Sequence variants of a minibinder against a Streptomyces TetR family regulator

Target, a TetR family transcriptional regulator from Streptomyces: MAKQHRAVRTRAALVQAASAQFDRDGYDGTSLAKVCKAAGISLGALTFHFSSKGELADAVMAEGRALTQATLLRVTARPGPALGKVVELTLELTRLLEKETSVRSAVRLARERPGTGGWSDIWLPVVQQLLDQAHANGQLRGGTRPADVTTLVEYLTAGAEAYLRRGLQAGAASGSGVAQLESIWRLALSGVCVEEAGVSGETGRAPGAGQAEPPLPAGPFGDDTSGSGGSGSGGVIHS

Starting minibinder, 75 residues long: SNKKGFTAEQMDAFILSVADEQRAKGKTAAQVMRAVYKAVKESGYLDDDGPEGQRRFDSVHAHLVKLRKFLEANE

Predicted starting complex, target first:
Amino acid sequence: MAKQHRAVRTRAALVQAASAQFDRDGYDGTSLAKVCKAAGISLGALTFHFSSKGELADAVMAEGRALTQATLLRVTARPGPALGKVVELTLELTRLLEKETSVRSAVRLARERPGTGGWSDIWLPVVQQLLDQAHANGQLRGGTRPADVTTLVEYLTAGAEAYLRRGLQAGAASGSGVAQLESIWRLALSGVCVEEAGVSGETGRAPGAGQAEPPLPAGPFGDDTSGSGGSGSGGVIHS
Amino acid sequence: SNKKGFTAEQMDAFILSVADEQRAKGKTAAQVMRAVYKAVKESGYLDDDGPEGQRRFDSVHAHLVKLRKFLEANE
């Protein structure tokens, strides 16, 4: 029992030290000797847990992927409009990149190691599904394709990771990426959300009432009417 | 003794000789591996912190992984 608990903690220490090294130096720039030195772990303990740098990298990637999956499940389980869940998911993914070394290292390792699955493979199918739902529910502007919004989400998330990594290389403090993405979403939502406000007068009343769609539910950005940049954002979307 | 000048092949042979001695005494795989780790540490072979030391570390690590798996499979 005590030997098993120590072995679990030793393995976790190796993975944690490797995460930091892979995040900073990449796969090729990290050596097992450096990881052991950083963790204060012997060659013997390393040999017990990992047969190669590749096996250690796999463990780091698995940890980052598990955190990403847990976040995906948490956000999608909440009640609320599908488009709002997409926005919330991108903010939470950006928060993971800022706060979790294992997520940053998993993303970097997926990019650098041939034949490994991409980080976006975990969440992009769910984003597509949510955007298909948003489209079917009339939440996207006419002519807006769910696939194009899915690509926008992928570009925004990739851009957030790139900006965060550039800032870390320059020694900048983390913590501004989520707020920046929120501001970007205010711009983007004015271009993708239905702006029609006349739907509320239709229900339960006179026959022959015109066909009007309900306003989109308010998300973090659903009632943003302050900017002049969004031609359809203004006073027509209130929910 | 000091083995800082060993080639990888000489170090591999040294590791196997230590393992064989311990197996002849009836030691378990875990006991054999502990004796090998101690002998490697005392040899000085891994004392270099530079690029050569890193290459030696990787080489010895790979050999020790194979040795451990062999010992466990034959215990």

The site was a largely helical patch of the target between S31 and S52, with hydrophobic residues such as L32, L43 and L46 among serines and lysines. The starting binder met it with F57, H61, L64 and V65 from helix 3 and Y37 from helix 2. Every structure and binding outcome here was predicted by computation, not measured. Each mutant carried one replacement in the binder and was compared with the parent sequence, the best design up to that point.

With D49G, the binder ranked far below the parent sequence in predicted binding. Loop residue D49 had brushed target K37, and the mutant could not be placed reliably on the target. Glycine removed a negative charge near that lysine and may also have loosened the loop.

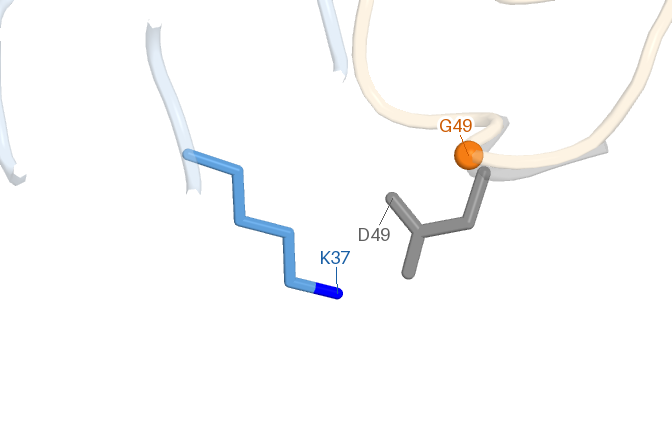
D49G overlaid on the parent's pose near target K37, with the old side chain in gray, the new residue in orange and target residues in blue. Here and below, any dashes link polar atoms that lie close in one sampled model; the description keeps to bonds found in a majority of the models.

Modelling placed D58H, in helix 3, far below the parent sequence. D58 had only grazed target L32, yet the mutant had no dependable binding position. So slight a contact did not explain the loss.

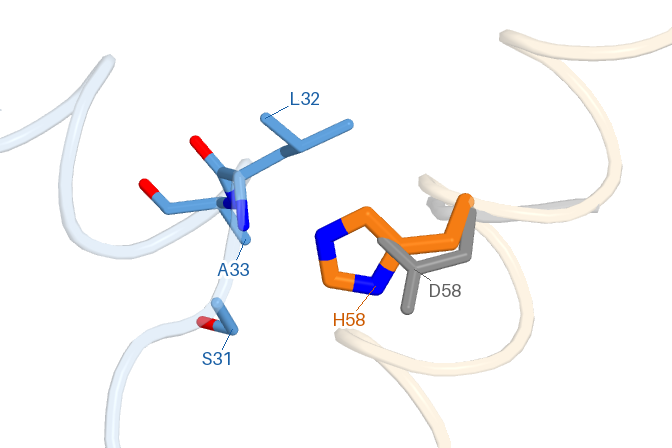
D58H overlaid on the parent's pose, with target S31, L32 and A33.

With R68T applied in helix 3, predicted binding was reduced. R68 had made marginal contact with target T47 and F48, and with threonine the binder's placement became uncertain. A short, branched side chain may have been unable to reach this edge of the site.

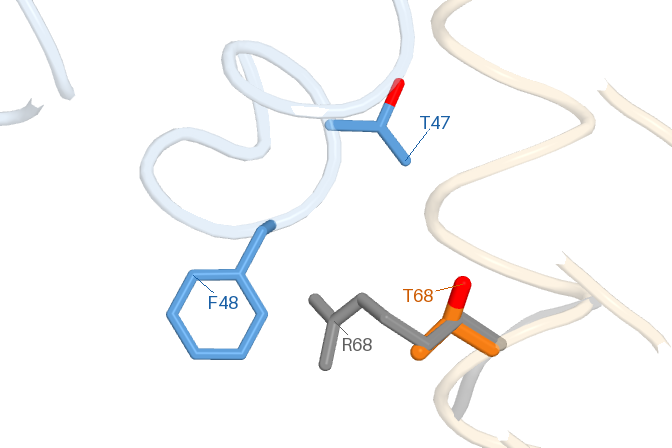
R68T overlaid on the parent's pose, with target T47 and F48.

Carrying Y37M, the binder was expected to attach about as firmly as the parent sequence, which was retained. Methionine lay against target G44 and T47 just as tyrosine had, suggesting that this helix 2 position did not need an aromatic ring.

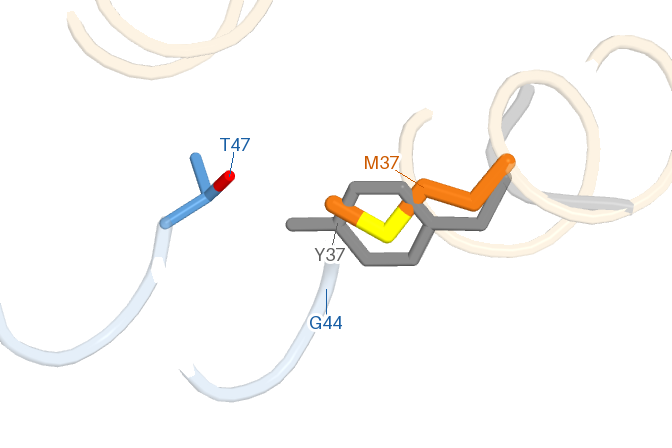
Y37M beside target G44 and T47.

The computed verdict on Y37H was neutral, and it was not kept. Histidine preserved the contacts with target G44 and T47 and added L43, without apparent benefit.

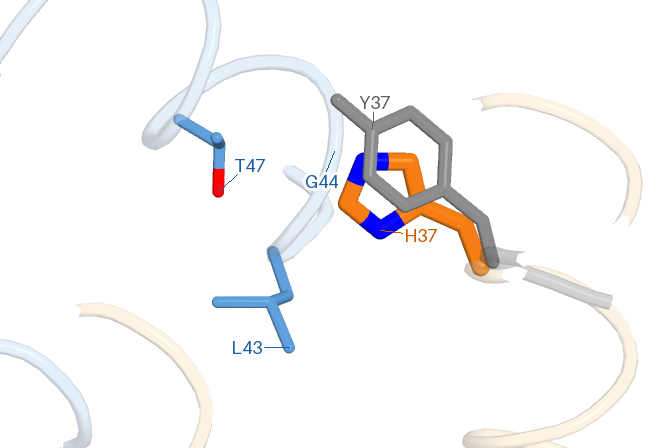
Y37H beside target L43, G44 and T47.

With L46E, in a loop, the binder's predicted rank fell far below that of the parent sequence. Binder L46 had lightly touched target L43, and no convincing complex emerged with glutamate. A charge may have been costly beside that leucine, or may have disturbed the loop itself.

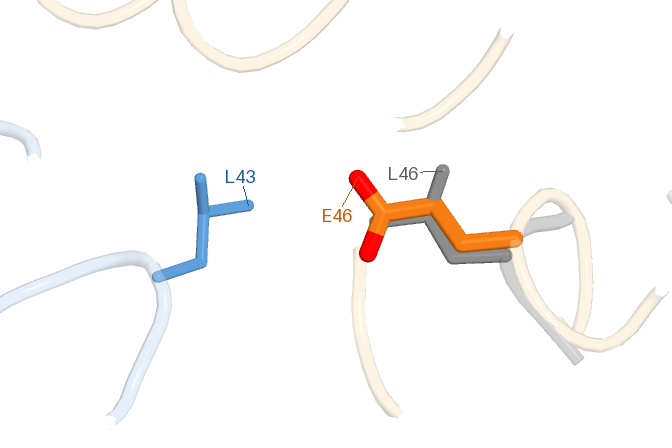
Binder L46E overlaid on the parent's pose, with target L43.

The prediction for F57Y put it far below the parent sequence. F57 in helix 3 had nestled among target L32, A33, C36, L43 and L46, whereas the mutant found no clear position. Tyrosine added only a hydroxyl, so this nonpolar pocket probably lacked either room or a hydrogen-bond partner for it.

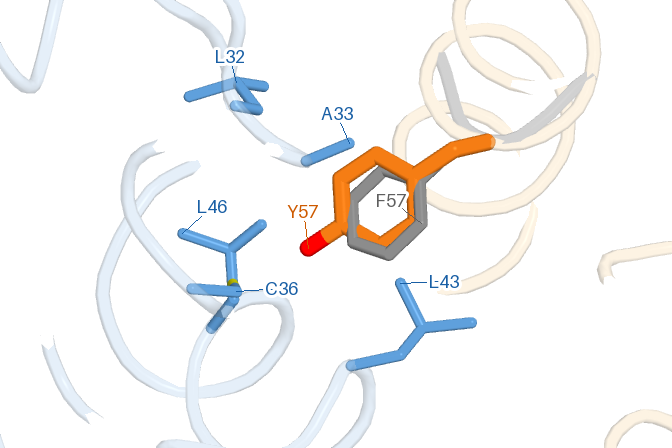
F57Y overlaid on the parent's pose, with target L32, A33, C36, L43 and L46.

With Y37R applied, modelled binding was greatly reduced. Tyrosine had rested on target G44 and T47, but arginine left the complex poorly defined. Since methionine and histidine had been tolerated, the likely difficulty was a long, positively charged side chain facing this uncharged surface.

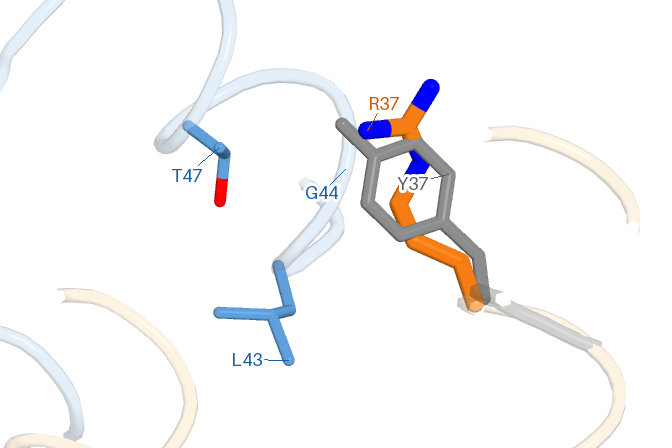
Y37R overlaid on the parent's pose, with target L43, G44 and T47.

Carrying Y37N, the binder was predicted to attach more firmly, and this mutant became the parent sequence. Asparagine gave up tyrosine's packing against target G44 and T47 and only skimmed L43 and G44. The contacts did not account for the gain, though a small, neutral side chain may have let helix 3 settle more easily.

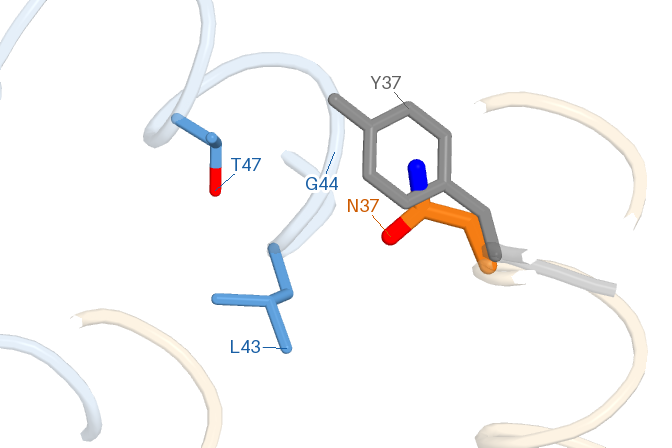
Y37N beside target L43, G44 and T47.

L16D was computed to be strongly beneficial and joined Y37N in the parent sequence. Neither leucine nor aspartate at this helix 1 position made lasting contact with the target, and elsewhere binder V65 lost its contact with target T47. The interface offered no explanation, so the effect was presumably indirect, perhaps through the binder's fold or overall charge.

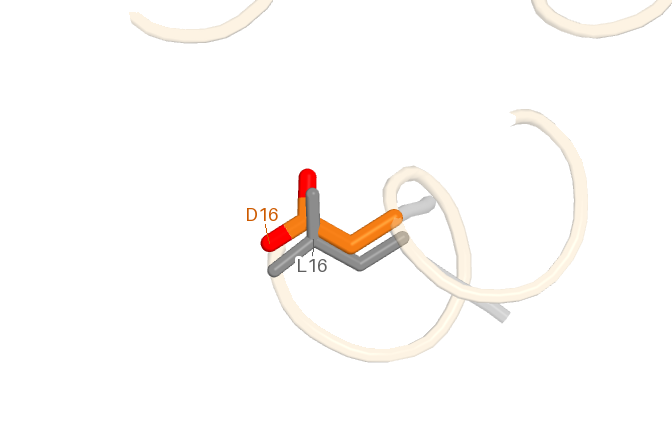
L16D, with no target residue near enough to be drawn.

With F57M, the binder ranked far below the parent sequence in predicted binding. The phenyl ring had filled the pocket formed by target L32, A33, C36, L43 and L46, and methionine gave no trustworthy arrangement. Taken with F57Y, this suggested that the pocket needed both the ring's shape and its nonpolar character.

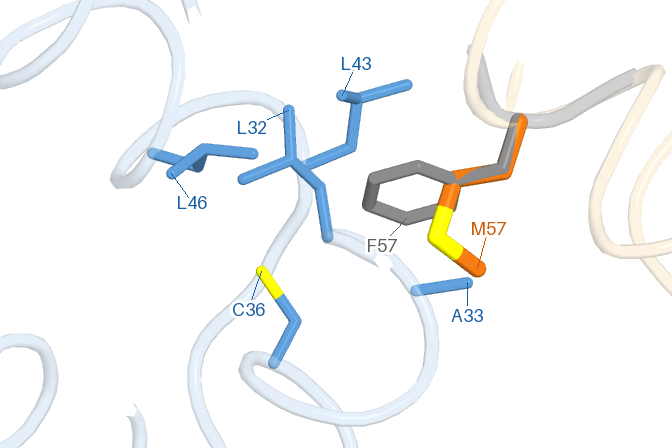
F57M overlaid on the parent's pose, with target L32, A33, C36, L43 and L46.

Modelling placed V65I, in helix 3, below the parent sequence. Isoleucine kept valine's contact with target S51 and reached T47 as well, but binder H61 lost its packing against target L32. The extra bulk may have nudged that histidine, one helical turn away, out of its best position.

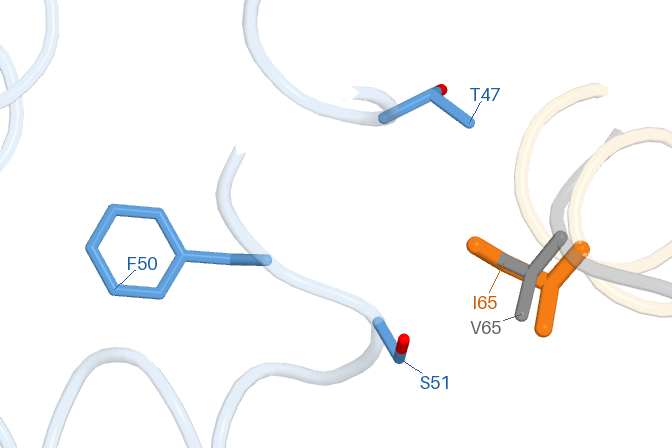
V65I beside target T47, F50 and S51.

With D49Y applied, expected binding was sharply reduced. In this parent sequence, D49 formed a salt bridge with target K37, whereas tyrosine merely leaned on the lysine. Since glycine had also fared badly here, the negative charge was probably what mattered.

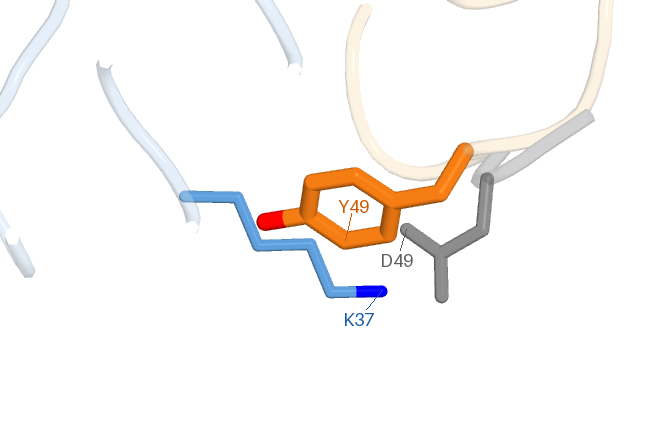
D49Y beside target K37.

Carrying H61F, the binder was predicted to hold on with about equal firmness, and histidine stayed. H61 had packed against target L32, L43, L46, T47 and S51 and hydrogen-bonded to the F50 backbone. Phenylalanine lost that bond but kept the packing and extended it to target S52, while binder N37 and L64 gained packing against target G44 and T47, respectively. The added packing may have offset the missing bond.

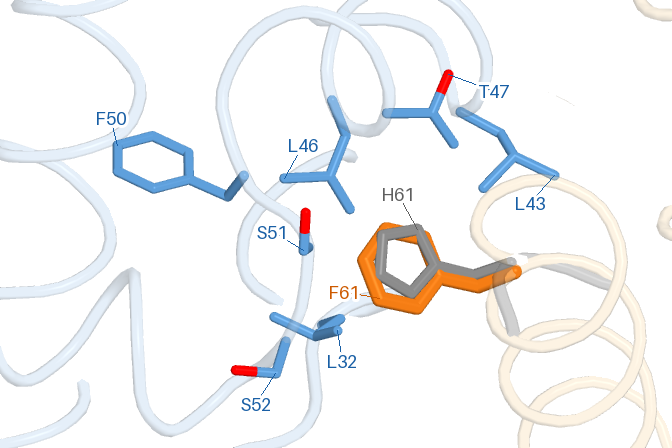
H61F among target L32, L43, L46, T47, F50, S51 and S52.

The computed verdict on Q54E, in helix 3, was favorable, and the replacement was carried into the parent sequence. Glutamine had simply rested against target S31. Glutamate kept that contact, hydrogen-bonded to the serine and formed a salt bridge with target K34. The gain probably came from adding a complementary charge with almost no change in shape.

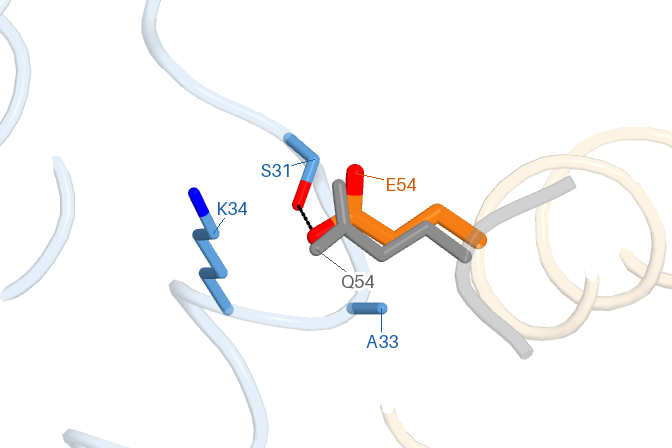
Q54E beside target S31, A33 and K34.

With H61T, the binder's predicted rank dropped far below that of the parent sequence. Histidine had spanned the target's leucines and the F50 backbone, and the mutant could not be positioned with any certainty. Because phenylalanine had managed without the hydrogen bond, losing the ring's bulk was the likelier cause.

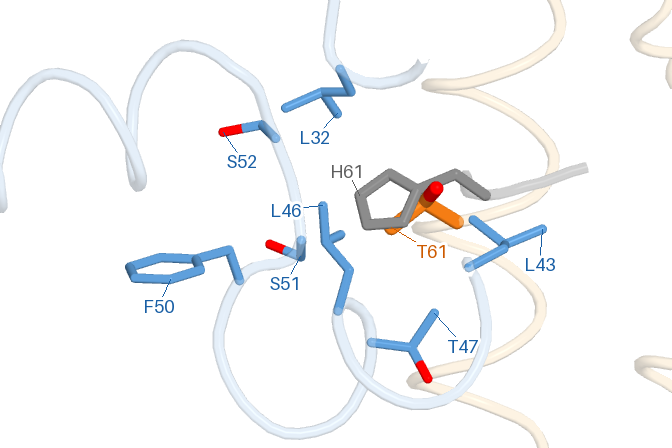
H61T overlaid on the parent's pose, with target L32, L43, L46, T47, F50, S51 and S52.

The prediction for R68H put it roughly level with the parent sequence, so arginine remained. R68 by then hydrogen-bonded to target S51 and the T47 backbone, and histidine traded those bonds for packing against target F48. This edge seemed to accept either kind of contact, which the smaller threonine, tried in an earlier parent, may have been unable to supply.

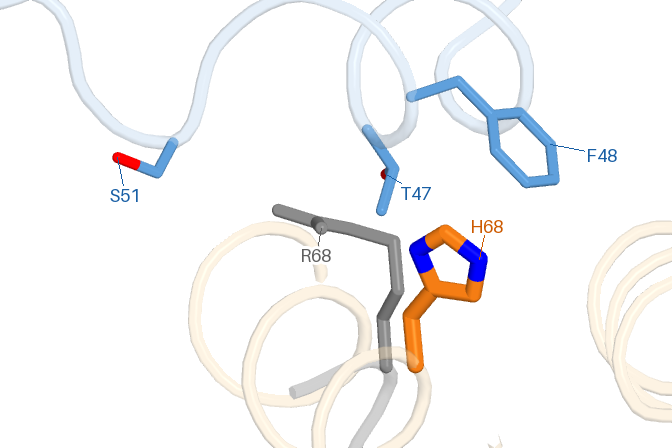
R68H beside target T47, F48 and S51.

The best design overall combined L16D, Y37N and Q54E. It ranked far above the start in predicted binding, and its interface was modelled with confidence.

Final sequence: SNKKGFTAEQMDAFIDSVADEQRAKGKTAAQVMRAVNKAVKESGYLDDDGPEGERRFDSVHAHLVKLRKFLEANE

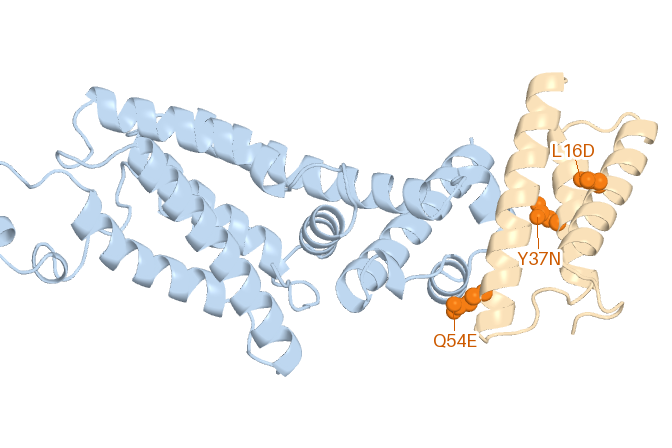
The final complex, with the target in pale blue, the binder in pale orange and the side chains from L16D, Y37N and Q54E as orange spheres.

The predictions favored a binder that laid helix 3 across the target's leucines. At its center were phenylalanine at binder position 57 and a ring, histidine or phenylalanine, at 61. Binder V60 and L64 covered target L43, although neither was varied, and valine suited position 65 better than isoleucine. Around this core, the predictions favored acidic binder residues, D49 and E54, opposite target K37 and K34, with arginine or histidine at binder position 68. They also preferred asparagine at 37 and aspartate at 16, for reasons the contacts left open.

The changes to avoid in the binder, by these predictions, were tyrosine or methionine at 57, threonine at 61 or 68, loss of the acid at 49, arginine at 37, glutamate at 46 and histidine at 58. Added contact alone did not ensure a predicted gain, and the target appeared to favor well-fitted rings in its hydrophobic center and matching charges beside its lysines.